# A nanobody against a Trichinella globin domain

The target was a globin domain-containing protein from Trichinella: MGVHFSRNIPAGKYFQLSRLNNAEKECCNAEEQKPITLVLNPKEVILTRNVWAALKEKHQHLVGMEIFRQIFTRRPDLKSLFGVSALDTEMALNSTRLHRHTMIFQDVIDILMVNISNVNVNIADSLIDLGAQHWVLTKRGFDPAYWLIFGDVLFDLVENVTRKLPSRKRSANAWRKTIAFMLDCMQIGYLKGLQCYAAEQ

The starting binder was a 117-residue nanobody: QVQLVESGGGLVQAGGSLRLSCAASGIKTQPYNMAWYRQDPGKQRALVARITILEGTVYDDSVKGRFTISRDNAKNTVHLQMNSLKPEDTAVYYCNARELLSTVDYWGQGTQVTVSS

Here is the predicted structure of the unmutated complex.
Amino acid sequence: MGVHFSRNIPAGKYFQLSRLNNAEKECCNAEEQKPITLVLNPKEVILTRNVWAALKEKHQHLVGMEIFRQIFTRRPDLKSLFGVSALDTEMALNSTRLHRHTMIFQDVIDILMVNISNVNVNIADSLIDLGAQHWVLTKRGFDPAYWLIFGDVLFDLVENVTRKLPSRKRSANAWRKTIAFMLDCMQIGYLKGLQCYAAEQ
Amino acid sequence: QVQLVESGGGLVQAGGSLRLSCAASGIKTQPYNMAWYRQDPGKQRALVARITILEGTVYDDSVKGRFTISRDNAKNTVHLQMNSLKPEDTAVYYCNARELLSTVDYWGQGTQVTVSS
């Protein structure tokens, strides 16, 4: 089962998932897909890390929960992916399953920041694997277009925390590239998982 | 430093059941991909079952419906419930862990499972 988006590329406010239109890929050819390369000069590395530190400080080290709070403001229906549609947002965010997922998301970005100077070598394959882990959730209503929402929310948070800084534009550019890299890796992984594992069903 | 200790192996008659356990230690409660592999003499280790960080499960076709992988995150343990065991399930079983966004594998010492006719 391939994924076809022959008429429209899924897109959010700041990002798009262009690889989902590439439905002809087979499992044995998955290694030929390469993610975009994240290129940050040393100043951009410092700014990217500093913005993340500022976000964590602003949100009492619960940035992952804040990201999901803002996702559910935009798409309350997505609470169903976590079995918490009956709960208000704050109760949902504190449910065991959703809370764990928000912290995993935050941990992913933490690890990305530690490795930001070398993500193309050290992290890309692991992000691809994480993306592939989501294919099994397709049966439960997961749609890779939801990553656009995560990307947009994260970028909005970056812009909000840097709004009054002289480095605002540089920081936004660095984070736009970083988020695009993350989404591209996740997208590649999802398609690989869908093609390799769904075909065996 | 992550250390994995397997237990629960042994000798069982065909049709029987065993429950393997793997305790992970060596510091923090961390998100891990956890798996069970088997090794037959002279062969490479082969995946039997995996439970991912996102709690997805993957099984080798030969064990689907008979084996169940599960995880207790509070205790950092992973289990493999092995039902309807067959002589061909005889092997050394290894616990494997891989941290979030890592390519480094941690392995246990292995536990022998022997299924007699």

Nothing was tested at the bench, so all structures and effects on binding are model predictions. Numbering is sequential along each chain rather than by an antibody convention.

The site lay on target helices, with nonpolar I104, V108, I111 and L127 near polar R100, D107, S126, D129 and Q133. The binder's CDR3 leucines, L100 and L101, covered much of the nonpolar patch. Its CDR2 touched target R100, I104 and the region around Q133, and CDR1 hydrogen-bonded to Q133 through N33. Each design was compared with its parent, the best sequence up to that point.

## CDR1 and CDR2 around target Q133

Y32->D + I53->L was predicted to strengthen binding. In CDR1, Y32 had made no lasting contact, whereas D32 hydrogen-bonded to target Q133, despite lying near the like-charged D129. In CDR2, L53 still rested on target I104, but its backbone hydrogen bond went to Q133 instead of R100. Binder L54 added another backbone bond to Q133, while T29 and Q30 reached target D107 and I104. These gains apparently outweighed the loss of binder N33's hydrogen bond and the salt bridge from binder E55 to target R100. Both replacements were kept.

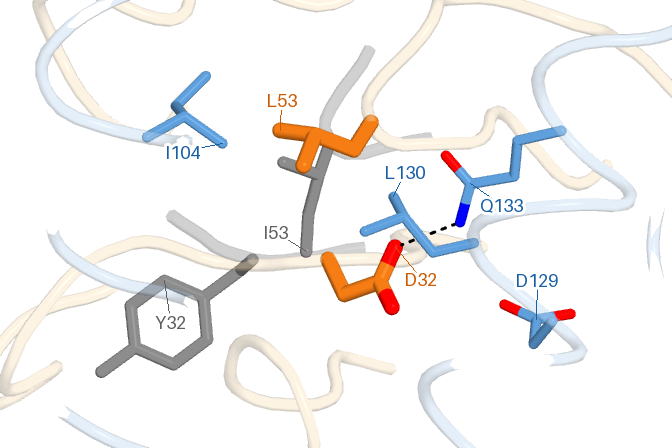
Y32->D + I53->L near target I104, D129 and Q133, with old side chains gray, new ones orange and target residues blue. Only one of the repeated predictions is pictured each time, with dashes for its possible hydrogen bonds; only those that persist from model to model count as bonds in the text.

With N33->Q + L53->G, the modelled interface deteriorated sharply, and no reliable pose emerged. Binder N33 had only grazed target D129 and Q133. Glycine at 53 removed the side chain lying on target I104 and probably loosened the backbone that bound Q133, although the longer glutamine may also have mattered.

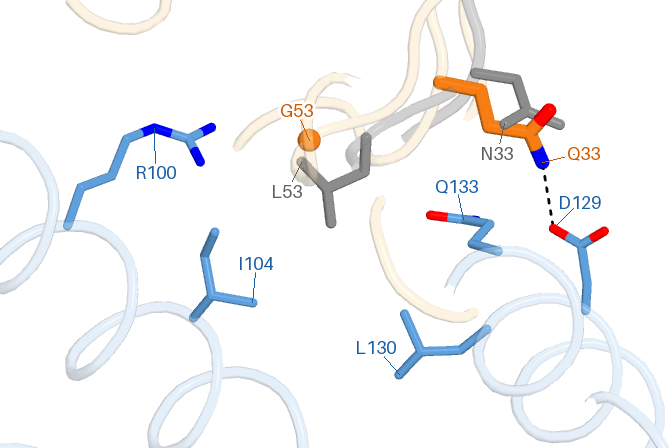
N33->Q + L53->G beside target I104, D129 and Q133.

## CDR3 on the nonpolar patch

T29->N + L101->V was predicted to bind far more weakly, and the model could not place it with confidence. Binder T29 had leaned on target D107, while L101 had touched target V108, I111, I123, S126 and L127. Valine is one carbon shorter and may not have spanned that surface.

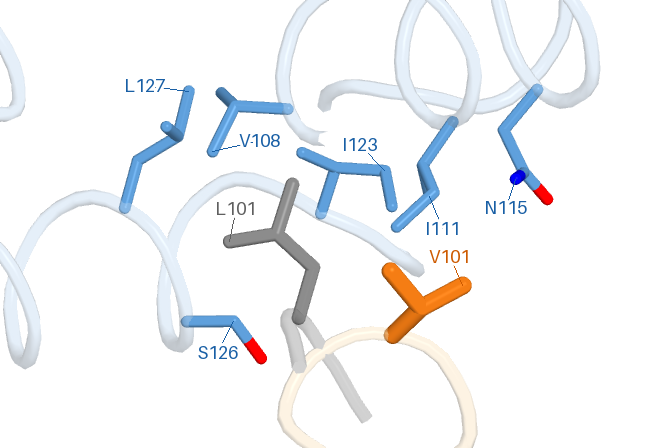
L101->V, laid onto the parent's pose, near target V108, I111, I123 and L127.

Predicted binding also fell steeply with L53->M + L101->I, which left the pose uncertain. Both replacements preserved hydrophobicity, but methionine is more flexible than leucine, and isoleucine branches closer to the backbone. Shape therefore seemed to matter at target I104, at the nonpolar patch, or at both.

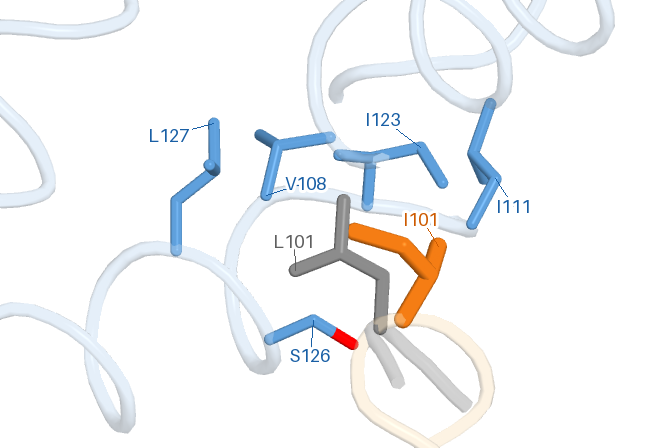
L101->I among target V108, I111, I123, S126 and L127.

## The acidic residues and the neighboring patch

Q30->P + N33->K improved the modelled interface. Binder P30 gave up glutamine's hydrogen bond to target R100 but stayed against I104. K33 turned a marginal contact into a salt bridge with target D129, and binder T29 gained a hydrogen bond to target D107. Lysine plausibly offset the neighboring negative charges of binder D32 and target D129, while proline may have stiffened CDR1. Their contributions were not separated, and this design became the parent.

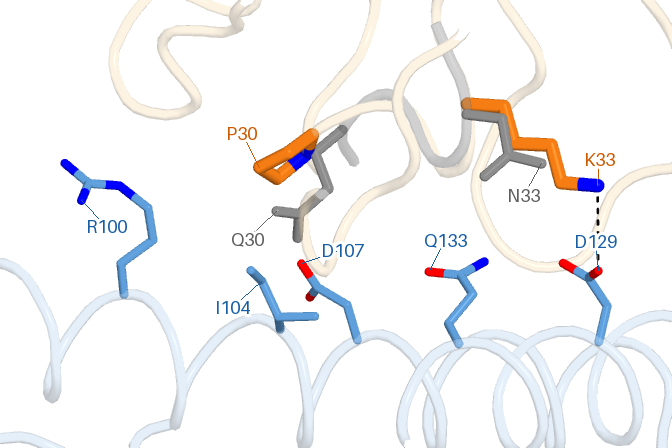
Q30->P + N33->K near target R100, I104, D107 and D129.

L53->T + L101->V was predicted to weaken binding greatly and gave no dependable pose. Both binder leucines became shorter, β-branched residues, which probably covered target I104 and the patch around I111 less completely.

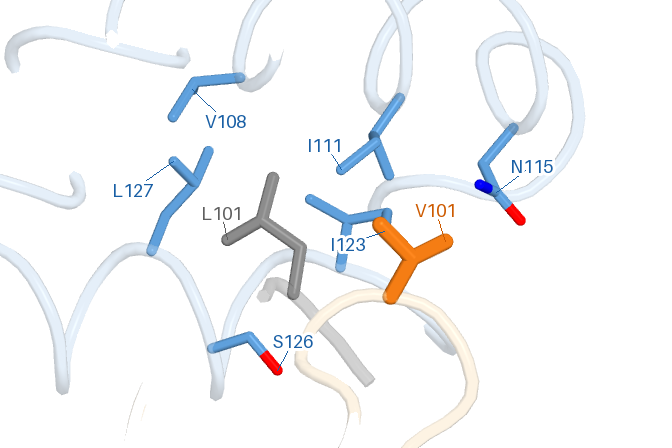
L101->V, superimposed on the parent's pose, with target V108, I111, I123 and L127.

For L100->N + S102->T, the modelled interface deteriorated severely, with no settled placement. Binder L100 had lain against target V108 and I111, whose side chains offer an amide no hydrogen-bonding partner. Binder S102 had only brushed target S126, making the loss of leucine the likelier cause.

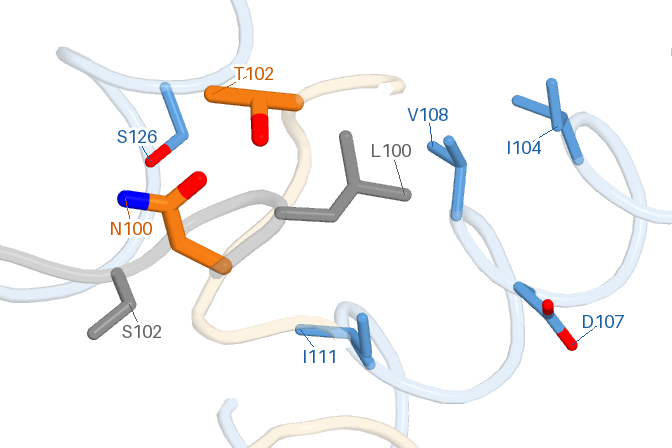
L100->N + S102->T beside target V108, I111 and S126.

D32->Y + K33->G was predicted to bind much more weakly and could not be docked reliably. It removed the side chains that hydrogen-bonded to target Q133 and paired with D129. Tyrosine had been compatible with the starting pose, so the glycine or the combination may have done the greater harm.

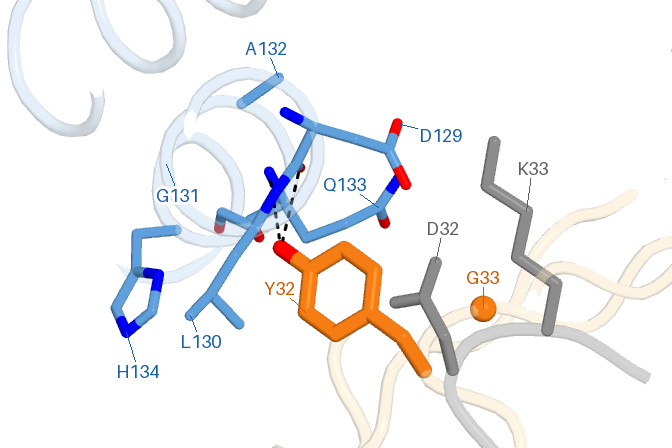
D32->Y + K33->G near target D129, L130 and Q133.

A large loss of predicted binding followed L100->F + S102->Q. Binder F100 still touched target V108 and I111 and added packing and a backbone hydrogen bond at S126, while Q102 made no stable contact. However, the pose shifted, separating binder T29 from target D107 and binder L101 from target L127. The larger side chains may have made room for themselves at their neighbors' expense.

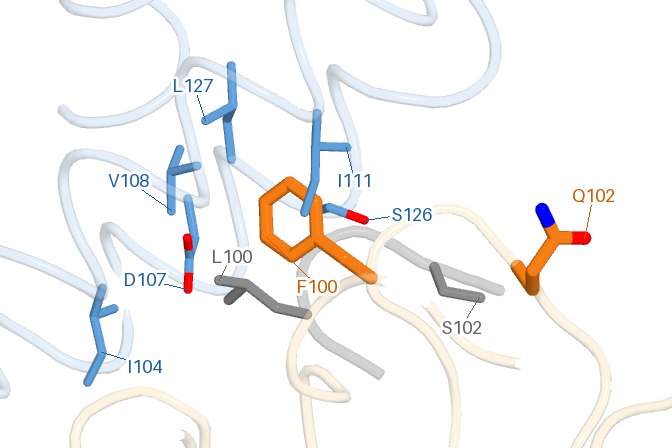
L100->F + S102->Q with target V108, I111, S126 and L127.

T52->V + L101->K was predicted to weaken binding drastically, and its pose was unresolved. Valine removed the hydroxyl of binder T52, which had rested against target Q133. Lysine put a charge where leucine had met a mostly nonpolar surface, probably the costlier change, since burial strips a charged group of water.

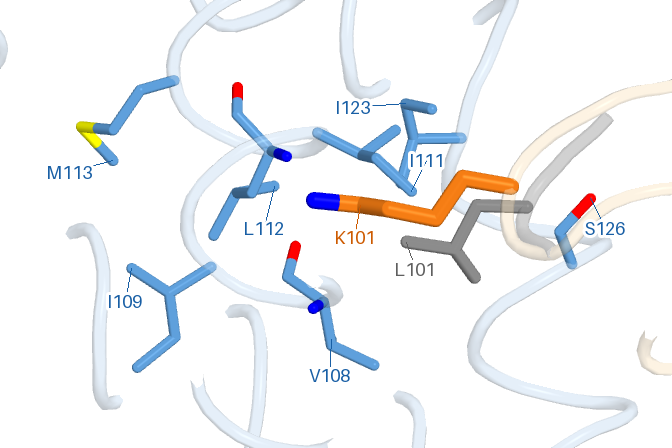
L101->K, placed on the parent's pose, near target V108, I111, I123 and S126.

## Loop positions bordering the contact surface

P31->I + E99->L was predicted to bind more tightly. Neither binder position, in CDR1 and CDR3 respectively, held a steady target contact before or after. Binder P30 and L100 now lay against target D107, which T29 no longer touched, and framework R71 came near the like-charged target R100. These contacts did not clearly explain the gain; altered loop conformation was one possibility. Both replacements were carried forward.

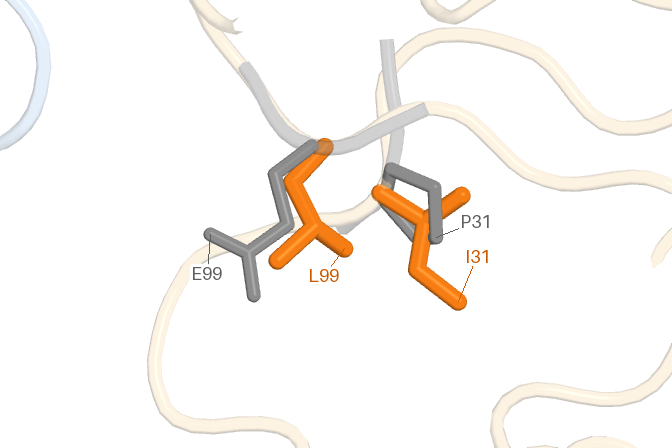
P31->I + E99->L, with no target residue close enough to be drawn.

## CDR2 and CDR3 across both helices

The modelled interface deteriorated markedly with T52->N + L101->V. Binder N52 lay against target Q133 as threonine had. V101 kept most of leucine's contacts but lost target L127, although binder L100 gained target L130. This supported the inference that valine was too short, though it was never tried alone.

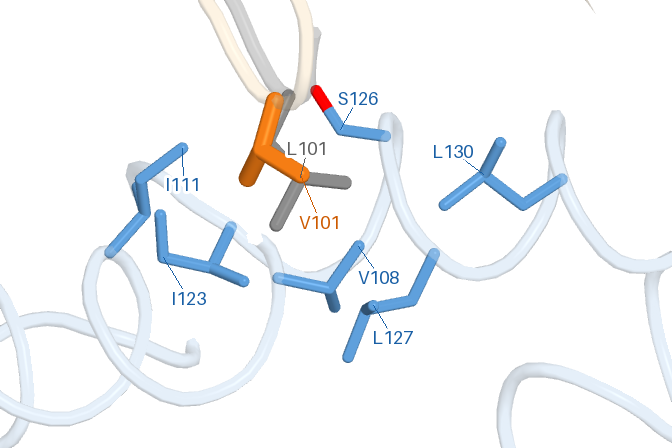
L101->V among target V108, I111, I123, S126 and L127.

D32->T + L53->T was predicted to bind far more weakly, and no trustworthy pose was found. Both original binder residues had hydrogen-bonded to target Q133. Threonine may have been a poorer partner than aspartate at 32, and it offered less nonpolar surface to target I104 at 53.

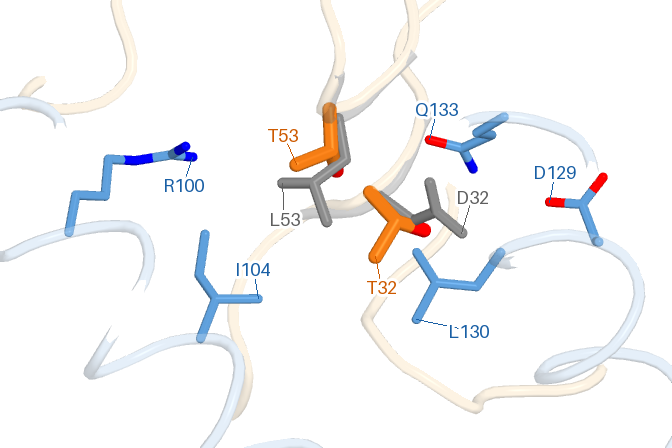
D32->T + L53->T, overlaid on the parent's pose, near target I104, D129 and Q133.

L54->H + L100->Y greatly weakened predicted binding and left the binder's position in doubt. Binder L54 had lain along target Q133, H134 and L137, and L100 along target D107, V108 and I111. Rigid, partly polar rings may have fitted these surfaces less well than leucine.

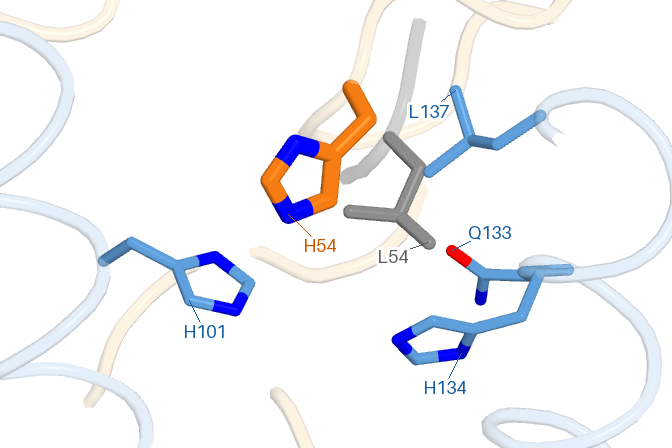
L54->H, laid onto the parent's pose, beside target H101, Q133, H134 and L137.

## CDR1 and CDR2 along the polar rim

With P30->I + K33->P, binding was predicted to weaken substantially, and no convincing pose remained. Isoleucine replaced the ring that had touched target D107. Proline at 33 could not form the salt bridge to target D129, and its restricted backbone may have distorted CDR1.

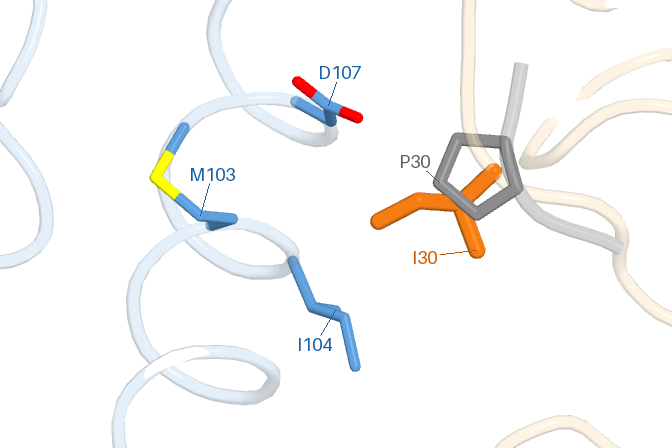
P30->I near target M103, I104 and D107.

L53->V + T103->V was predicted to weaken binding. Binder V53 kept contact with target I104, but its backbone hydrogen bond moved from Q133 to R100, the arrangement seen with the starting isoleucine. Both residues are β-branched, suggesting that branching influenced how CDR2 sat. In CDR3, V103 only skimmed target S126, where threonine had made no steady contact.

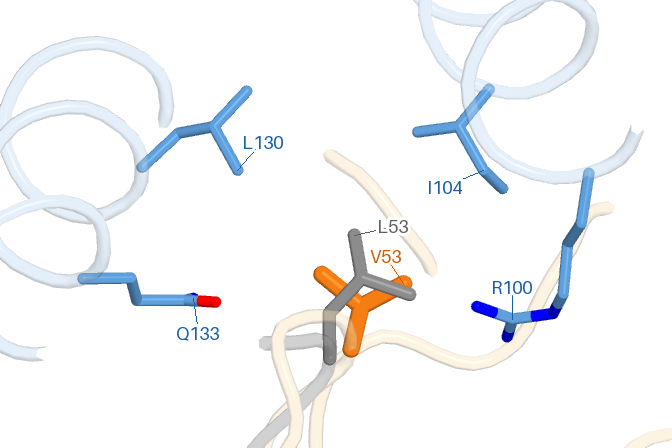
L53->V with target R100, I104, L130 and Q133.

## The leucines at either end of the site

L54->M + L100->F made the modelled interface deteriorate heavily. Binder M54 kept its backbone bond to target Q133 and its contact with H134, but exchanged L137 for H101 and L130. F100 traded target D107 for S126, and binder L101 lost target V108. In both designs containing F100, neighboring L101 lost a contact, which suggested crowding.

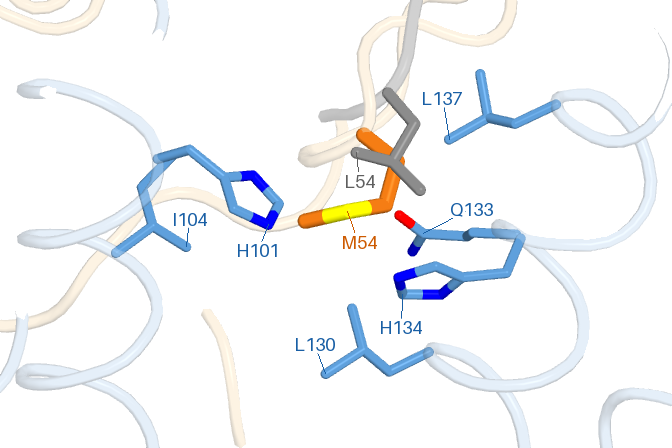
L54->M among target H101, L130, Q133, H134 and L137.

T52->I + L100->I was predicted to bind much more weakly, without a credible pose. Isoleucine put nonpolar bulk beside target Q133 and changed the branching of the side chain on target V108 and I111. Either change could have spoiled the fit.

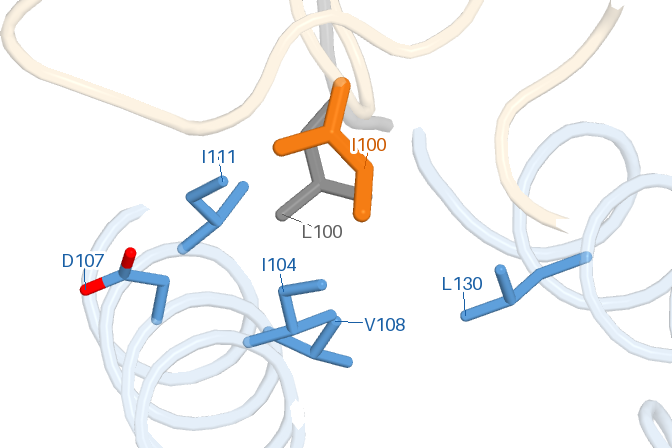
L100->I near target D107, V108 and I111.

## What the target wants from a binder

The best design combined Q30->P + P31->I + Y32->D + N33->K + I53->L + E99->L: QVQLVESGGGLVQAGGSLRLSCAASGIKTPIDKMAWYRQDPGKQRALVARITLLEGTVYDDSVKGRFTISRDNAKNTVHLQMNSLKPEDTAVYYCNARLLLSTVDYWGQGTQVTVSS

It was predicted to bind far more tightly than the start, although its modelled interface was only moderately certain.

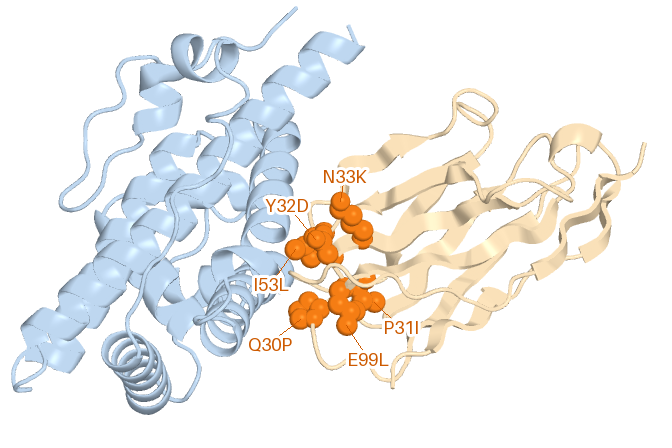
The whole final complex, with the target pale blue, the binder pale orange and side chains that differ from the start as orange spheres.

The predictions favored leucine at binder positions 100 and 101, covering target V108 and I111, with L101 reaching I123 and L127. They also favored leucine at 53 and 54, resting on target I104 and on H134 and L137 respectively, while both backbones hydrogen-bonded to Q133. At the polar rim, they favored aspartate at 32 for target Q133, lysine at 33 for D129 and a small threonine at 52. Binder P30 touched target D107, and framework N73 hydrogen-bonded to target R100. Nonpolar I31 and L99 accompanied a predicted gain without steady contacts of their own.

The predictions argued against removing K33's charge and against shorter, β-branched, aromatic or polar substitutes for the leucines, wherever these were tried. Because every design carried two replacements, these preferences remain inferences, but together they suggest that this site requires matching shape as well as hydrophobicity.